Tuning a minibinder against a streptococcal diphosphokinase

The starting design is a 73-residue minibinder set against helices and a neighboring strand of Streptococcus 2-amino-4-hydroxy-6-hydroxymethyldihydropteridine diphosphokinase. All structures and binding effects here are computed, not measured.

Target sequence: MTKVYLSLGSNIGDKKAYLLAALERLEQLAQTSVTSVSSFYETAAWGKTDQDDFLNSCCELETDLTPQELLLACQNIEKELKRVRHEHWGPRTIDIDILLYGNETIATENLSVPHPYMTERAFVLVPLEEIAPQLQLNGQSISSYLAHLNVQEVRKLLV

Starting design: RPPLPLFDPGVSLEEFFAQFRSAEELDAFLRERVKRPIFKGAYKANAKEALRKTLKAQGNEEALAVVERVFSQ

In silico complex, binder last:
């Protein structure tokens, strides 16, 4: 089994319900187990005055799915959740990004791992640090990347 | 017939709870569910709160007691 980190985000409708549904679908994937889920974090929508904030989480998986099989599974989950209740939605109800797949470097037309923008995104790194505080990215701690980002925009939702 | 899934977008939590004929059926279902690896930490806390919110709105004290008991392990 390979250890994988994902980022999940939702910005429309019942955001917490969509995150929980996506996590359930990930747990039910063949040869896959969700082994850790971060708290949910609220992030302000930049440059928009009439948009809701994002709700973000990271999770850890263990899987025997290949990177391409996992990508397809994540895309199918996005499509299925996007199809449910589209009365007042924008183009996306849930986003699922593969951040890391074991220690592999993958650069294909449809998949880049490590995720090329993860070190620039506080809404990825804050929840990731919660579940993987010892994780190194390019030989550096997550906290070293966070020191150069605006982490005030990312607030933990209390249960 | 398979039970309705927990946290499915096509199934409201009200519909999910309505499938159980007794508190004992709900208890048995949830106890099998909480054995799964996902059911810890922040996921467990958020799952519990979503269930509690719906049951409080319904005034279903017996089911609420089951949720409190099962999630406190």
């Amino acid at each position: 089994m390979t250890k994988v980190y994902l980022s999940l985000g939702s910005n429309i409708g019942d955001k917490k319900a969509y995150l929980l549904a996506a996590l359930e679908r990930l747990e039910q994937l063949a040869q896959t187990s969700v082994t850790s889920v971060s708290s949910f974090y609220e992030t302000a929508a930049w440059g928009k005055t009439d948009q809701d904030d994002f709700l973000n989480s990271c999770c850890e998986l263990e899987t025997d799915l290949t990177p391409q099989e996992l990508l397809l599974a994540c895309q199918n989950i996005e499509k299925e959740l996007k199809r449910v209740r589209h009365e007042h939605w924008g183009p996306r109800t849930i986003d699922i990004d593969i951040l890391l797949y074991g220690n592999e470097t993958i650069a294909t037309e449809n998949l880049s791992v490590p995720h090329p923008y993860m070190t620039e995104r506080a809404f990825v790194l804050v929840p990731l640090e919660e579940i993987a505080p010892q994780l190194q990215l390019n030989g550096q701690s997550i906290s070293s990347y966070l020191a150069h980002l605006n982490v005030q925009e990312v607030r933990k939702l209390l249960v | 017939r398979p039970p309705l899934p927990l946290f499915d977008p096509g199934v409201s939590l009200e519909e999910f709870f309505a499938q159980f004929r007794s508190a004992e059926e709900l208890d048995a279902f949830l106890r099998e569910r909480v054995k799964r690896p996902i059911f810890k930490g922040a996921y467990k806390a958020n799952a519990k709160e979503a269930l509690r919110k719906t049951l409080k709105a319904q005034g279903n004290e017996e089911a609420l007691a089951v949720v409190e008991r099962v999630f406190s392990q």

The binder's Ile38, in a loop, and Tyr43, in helix 3, cover a hydrophobic patch formed by target Leu20, Leu23, Val34 and Val37. Beside it, binder Arg33 and Arg36 form salt bridges with target Glu24, and Arg36 also pairs with target Glu27. In the binder's N-terminal loop, Phe7 rests on target Leu20 and Asp8 pairs with target Arg25. Helix 3 also reaches target Ser39, Phe40 and Val159.

(1) K40Q+A45V changes binder Lys40, which hydrogen-bonds to the backbone of target Thr35, and binder Ala45, which rests against target Val159. The variant is predicted to bind more weakly than the starting design, which remains the working design. Gln40 keeps the hydrogen bond and Val45 still meets Val159, so the contacts do not explain the loss.

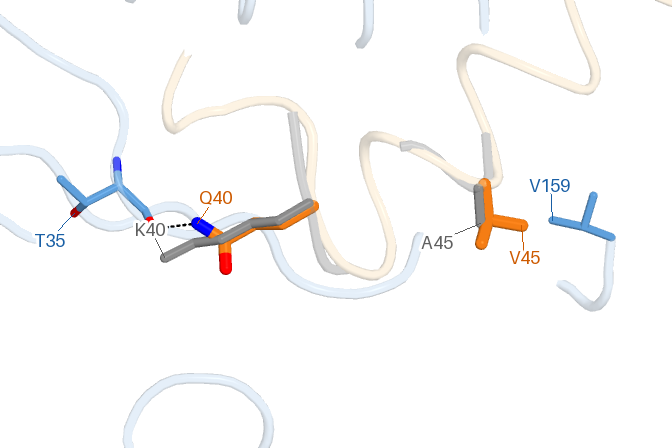
K40Q+A45V beside target Thr35 and Val159, with old side chains in gray, new ones in orange and target residues in blue. Dashes in these pictures mark polar contacts in a single prediction; a bond that most other predictions lack is treated as absent in the text.

(2) I38V shortens binder Ile38, which nestles among target Leu23, Glu27, Val34 and Val37 and shares a backbone hydrogen bond with Val34. Modeling suggests that the change loosens binding relative to the working design. No reliable pose emerges, but valine has one carbon fewer and may fill this hydrophobic site less completely.

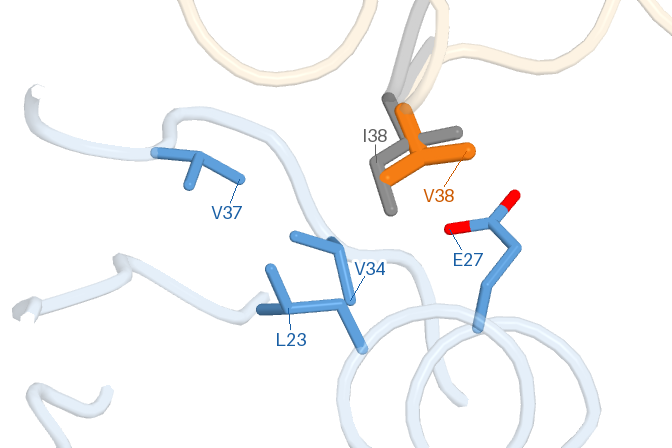
I38V among target Leu23, Glu27, Val34 and Val37.

(3) I38R puts a long, charged side chain in place of the same isoleucine on the hydrophobic patch. In the prediction, this variant looks like a far worse binder than the working design. Its placement is uncertain. Although target Glu27 offers an opposite charge, pulling arginine out of water and among nonpolar groups probably costs more than a salt bridge could repay.

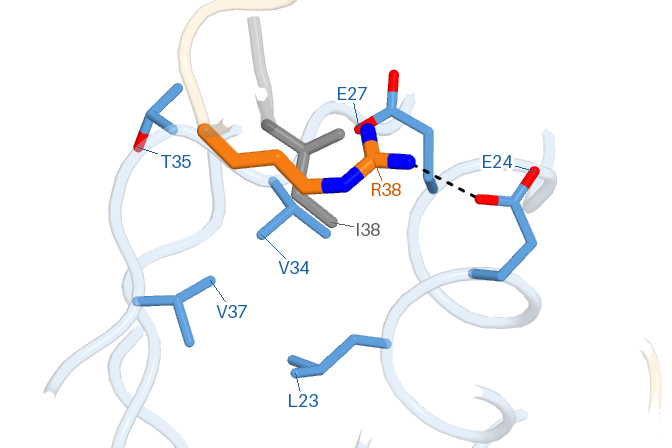
I38R with target Leu23, Glu24, Glu27, Val34, Thr35 and Val37.

(4) A47D adds an acid in helix 3, where binder Ala47 only grazes target Leu20. Against the working design, it is expected to lose heavily on binding. The complex cannot be modeled with confidence, but a carboxylate beside leucine would plausibly lose water without gaining a polar partner.

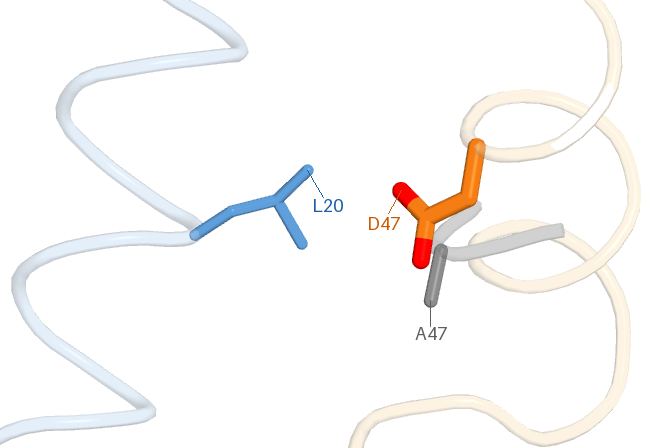
A47D next to target Leu20.

(5) A42L enlarges binder Ala42, a helix 3 residue lying against target Ser39. The variant is predicted to show weaker binding than the working design. With no dependable pose to inspect, one possible reason is that the helix runs too close to this target loop to accommodate leucine.

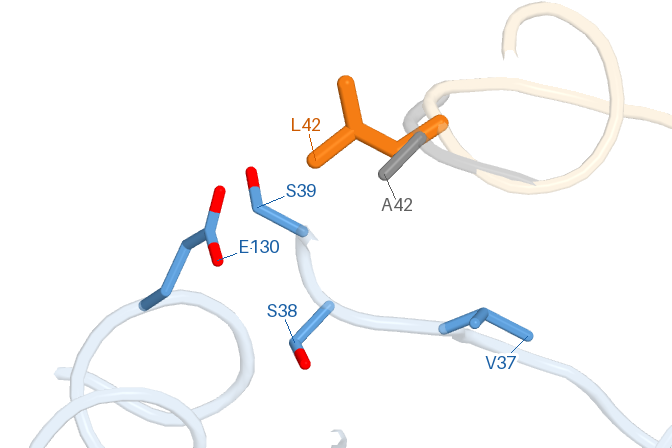
A42L near target Val37, Ser38, Ser39 and Glu130.

(6) Y43F removes the hydroxyl from binder Tyr43, which covers target Leu20, Leu23 and Val37 and hydrogen-bonds to target Glu24. The modeled complex suggests that this tightens binding, and the variant becomes the working design. Phe43 keeps the hydrophobic contacts, Glu24 now bonds to the backbone of binder Phe7, and binder Ala42 eases away from target Ser39. The ring seems to be what the patch needs, while the glutamate can find another partner.

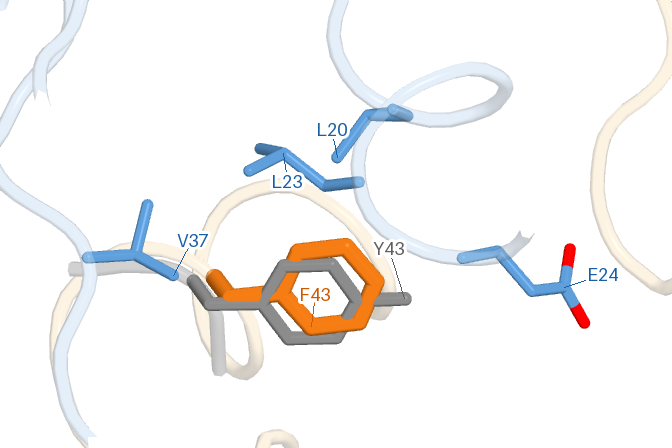
Y43F with target Leu20, Leu23, Glu24 and Val37.

(7) P37H+A45Y replaces binder Pro37, a loop residue brushing target Glu27, Ser33 and Val34, and binder Ala45, beside target Val159. By computation, the variant looks like a much worse binder than the working design. Neither new residue can be placed reliably. Losing proline may slacken the loop carrying Ile38, or tyrosine may crowd Val159, but the effects cannot be separated.

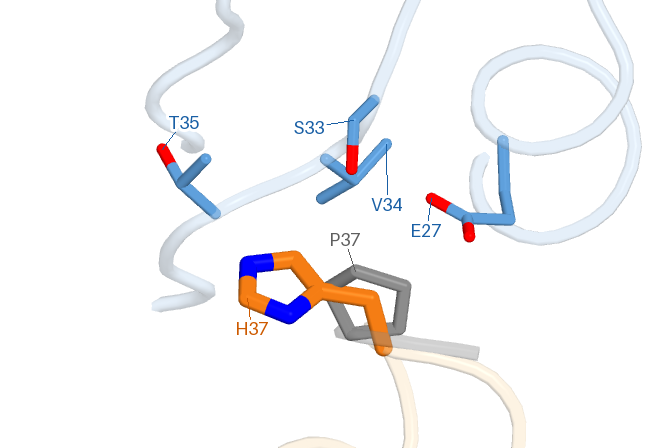
P37H beside target Glu27, Ser33, Val34 and Thr35.

(8) L6K+I38V changes binder Leu6, whose backbone hydrogen-bonds to target Glu24, and again trims Ile38 on the hydrophobic patch. Against the working design, the pair is predicted to lose by a wide margin. No trustworthy pose results. I38V was already unfavorable alone in an earlier background, so the lysine's share is unclear.

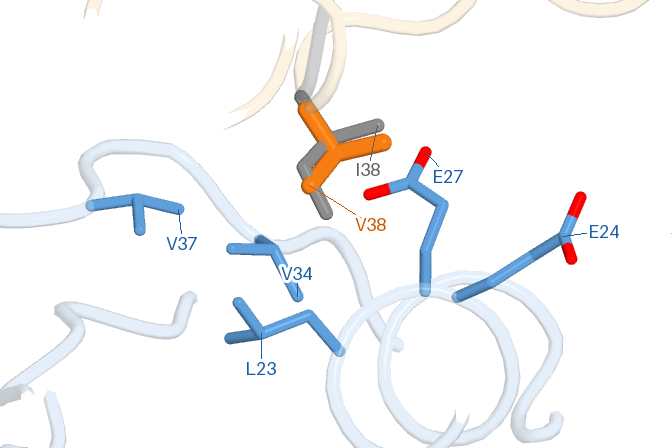
I38V, from L6K+I38V, with target Leu23, Glu24, Glu27, Val34 and Val37.

(9) F7Y+I38V combines that trim with a hydroxyl on binder Phe7, which lies over target Leu20 and Ala21 and bonds through its backbone to target Glu24. The variant is expected to bind far more weakly than the working design. Tyr7 merely skims Ala21, and Val38 holds target Glu27 and Val34 but lets go of Leu23 and Val37. Binder Asn46 newly reaches Leu20, apparently too little to offset poorer hydrophobic coverage at both changed sites.

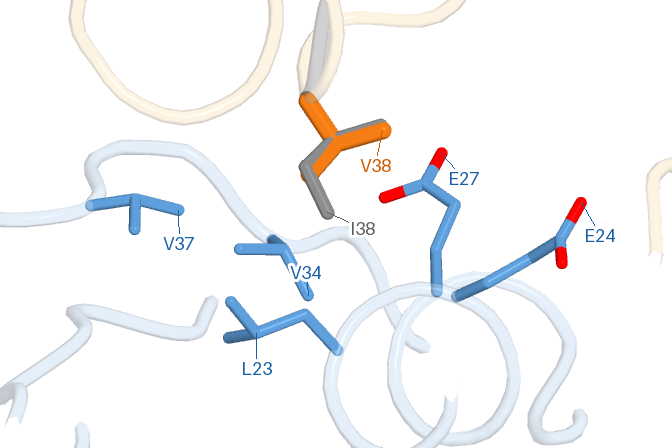
I38V, from F7Y+I38V, with target Leu23, Glu24, Glu27, Val34 and Val37.

(10) P5R replaces binder Pro5, which makes only light contact with target Glu24 from the N-terminal loop. The modeled complex points to tighter binding than the working design, and the change is carried forward. Arg5 hydrogen-bonds to target Gln28 and lies along target Arg25. The hydrogen bond and the packing of its long side chain probably outweigh repulsion between the two positive charges.

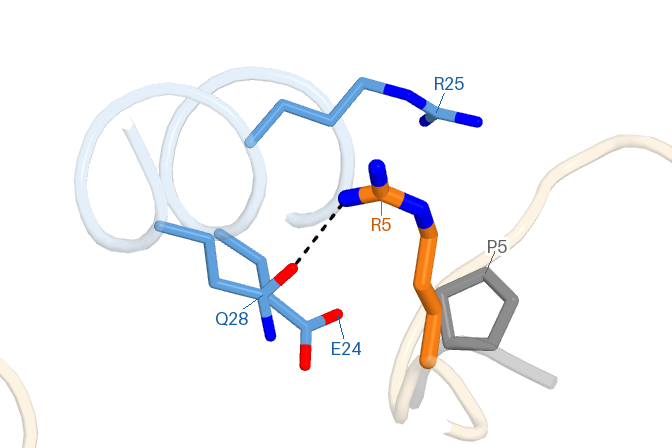
P5R with target Glu24, Arg25 and Gln28.

(11) R5E reverses the charge of binder Arg5, the partner of target Arg25 and Gln28. The variant looks, in the model, like a worse binder than the working design. Glu5 loses both contacts and sits near the like charge of target Glu24, which together may explain the result. The salt bridge one might expect with Arg25 does not appear.

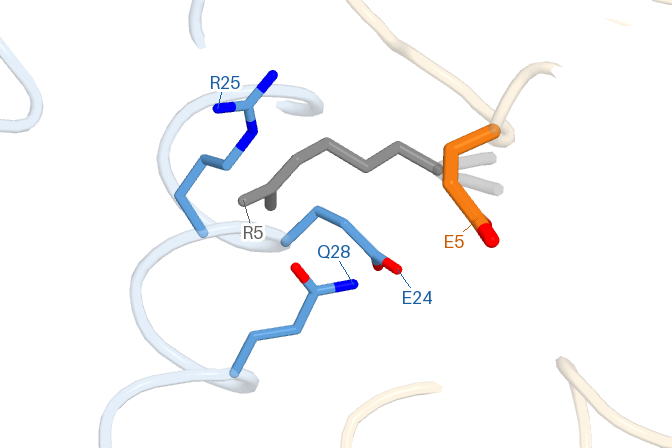
R5E with target Glu24, Arg25 and Gln28.

(12) P3E+G10D puts acids at binder Pro3, which has no lasting target contact, and binder Gly10, which grazes target Val84. Against the working design, the pair is predicted to win by a large margin, and both changes are kept. Glu3 only brushes target Gln28 and Asp10 has no steady partner, though binder Arg5 now also leans on target Glu24. These contacts hardly explain so large a gain. Altered loop shape or longer-range electrostatics may contribute, and neither change can be credited alone.

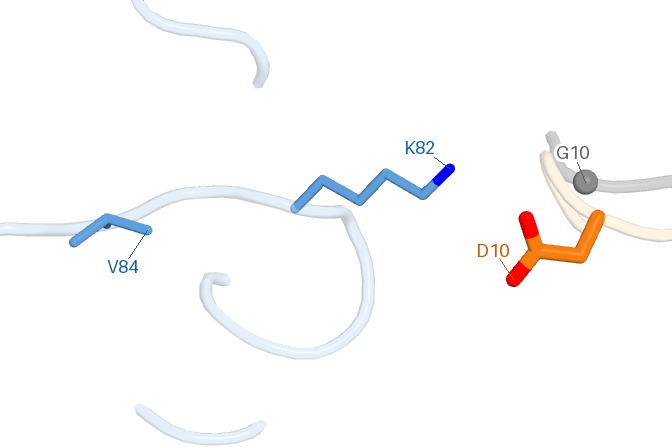
G10D near target Lys82 and Val84.

(13) P37Y+A45E changes binder Pro37, now lightly touching target Ser33 and Val34, and binder Ala45, still against target Val159. The variant is predicted to show much weaker binding than the working design. Its pose is unresolved. As with P37H+A45Y, the cause could be a less rigid loop, a larger residue at position 45, or both.

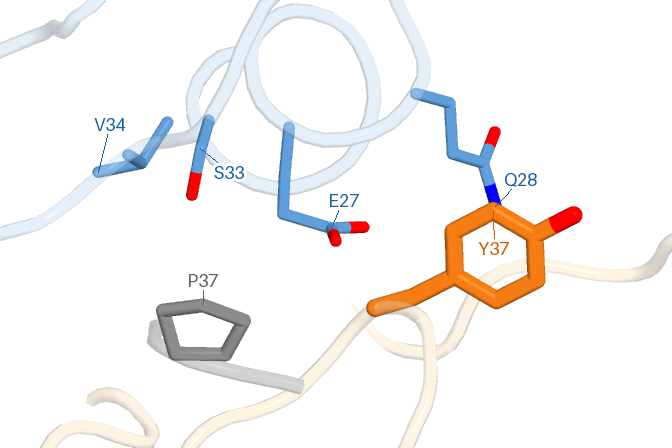
P37Y, laid onto the earlier design's pose, with target Glu27, Gln28, Ser33 and Val34.

(14) P9W puts a large aromatic at binder Pro9, which now sits against target Tyr18 and Leu81. The modeled complex suggests looser binding than the working design. Yet Trp9 keeps both partners and adds target Ala21, Ala22, Arg25, Ile77, Glu80 and Val84. Proline's restraint on the loop may be worth more than this wider footprint.

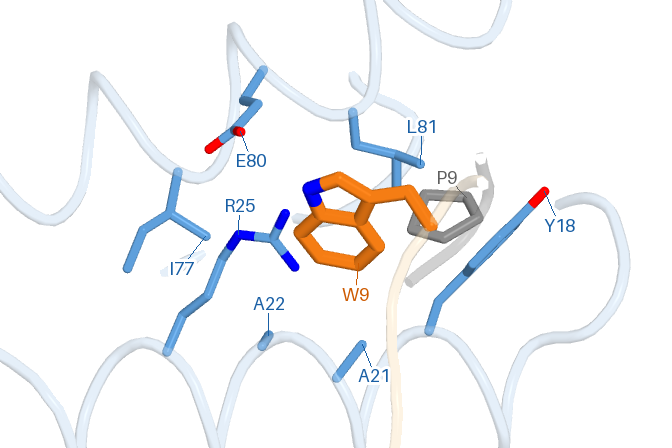
P9W among target Tyr18, Ala21, Ala22, Arg25, Ile77, Glu80 and Leu81.

(15) A50Y enlarges binder Ala50, which just reaches target Leu20 from helix 3. In the prediction, the variant looks like neither a better nor a worse binder than the working design, and it is not kept. Tyr50 settles on target Ala17 and Leu20, binder Glu3 and Leu4 engage target Gln28, and binder Phe7 presses on target Glu24. There seems to be room for a ring here, but the added contacts bring no evident benefit.

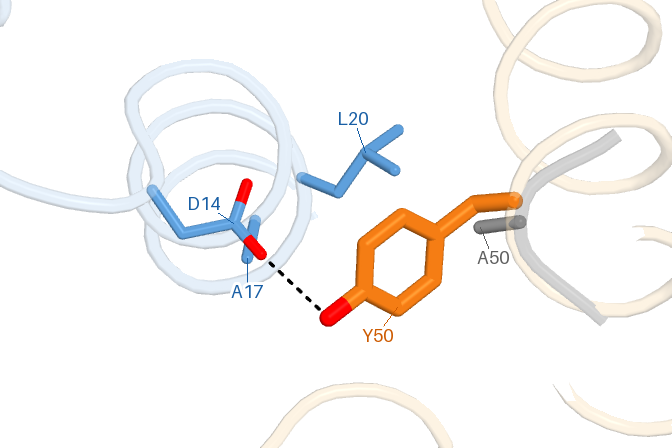
A50Y with target Asp14, Ala17 and Leu20.

(16) L6H replaces binder Leu6, whose link to the target is its backbone hydrogen bond to Glu24. Against the working design, it is expected to lose badly on binding. His6 retains only a faint contact with Glu24, and binder Arg5 no longer rests on that residue. Leucine may help hold the loop in position, which would let a side chain matter even when the backbone makes the contact.

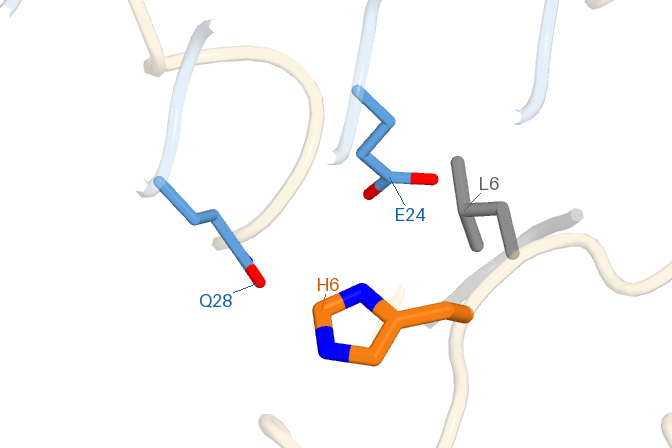
L6H beside target Glu24 and Gln28.

(17) A42I puts a branched side chain at binder Ala42, now only skimming target Val37, Ser38 and Ser39. The variant is predicted to bind more weakly than the working design. Ile42 meets target Ser39 and Phe40, and gains elsewhere include a salt bridge from binder Arg5 to target Glu80. However, binder Ile38 and Phe43 both lose target Val37, and binder Asn46 loses Phe40. Bulk here probably wedges helix 3 away from the patch, which would also fit A42L.

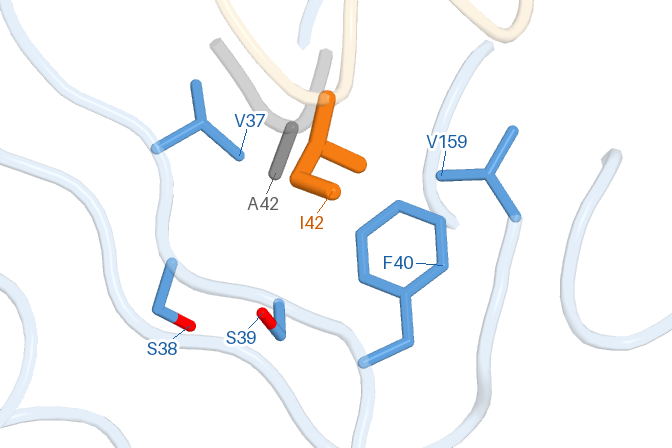
A42I with target Val37, Ser38, Ser39, Phe40 and Val159.

(18) F7I swaps the ring of binder Phe7, lying on target Leu20 and Ala21, for an aliphatic branch. The modeled complex suggests that this greatly loosens binding versus the working design. Ile7 keeps those contacts and the backbone bond to target Glu24, and adds target Ala17. Binder Pro9 gains Ala21, while binder Arg5 slips off Glu24. The contacts do little to explain the size of the loss, though the flat ring may seat the loop better.

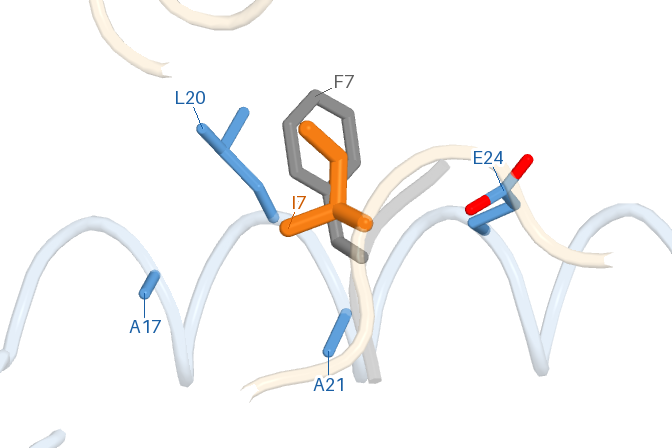
F7I with target Ala17, Leu20, Ala21 and Glu24.

The best design overall is variant 12, which carries P3E+P5R+G10D+Y43F. It is predicted to bind far better than the starting design, and its interface is modeled with confidence.

Final design: RPELRLFDPDVSLEEFFAQFRSAEELDAFLRERVKRPIFKGAFKANAKEALRKTLKAQGNEEALAVVERVFSQ

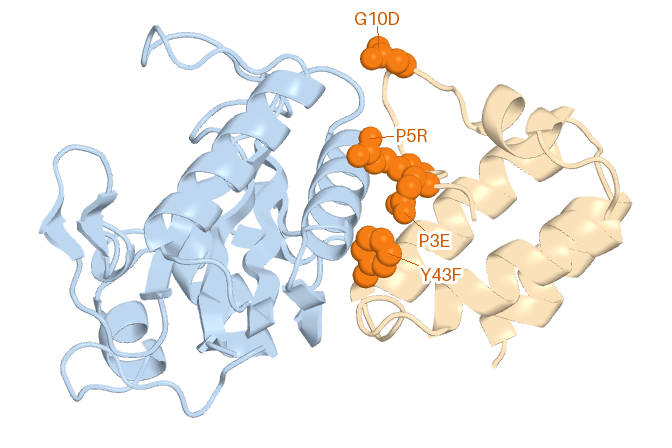
The whole final complex, with the target in pale blue, the binder in pale orange and side chains that differ from the start as orange spheres.

The predictions favor a closely fitted hydrophobic center: binder Ile38 and Phe43 over target Leu20, Leu23, Val34 and Val37, with binder Phe7 on target Leu20 and Ala21. Shape appears to matter, since even valine at 38 or isoleucine at 7 falls short. Around this center, binder Arg5, Asp8, Arg33 and Arg36 make polar links to target Gln28, Arg25, Glu24 and Glu27, respectively. The preferred N-terminal loop keeps Leu6 and Pro9, offers backbone hydrogen bonds to target Glu24, and carries acids at 3 and 10, tested only together.

The same predictions argue against arginine at binder position 38, acids at 5 or 47, and bulk at 42. Binder Pro37 and Ala45 are safest left alone, although they were changed only in combinations. Above all, they favor preserving the fit on the hydrophobic patch over adding large side chains simply to touch more of the target.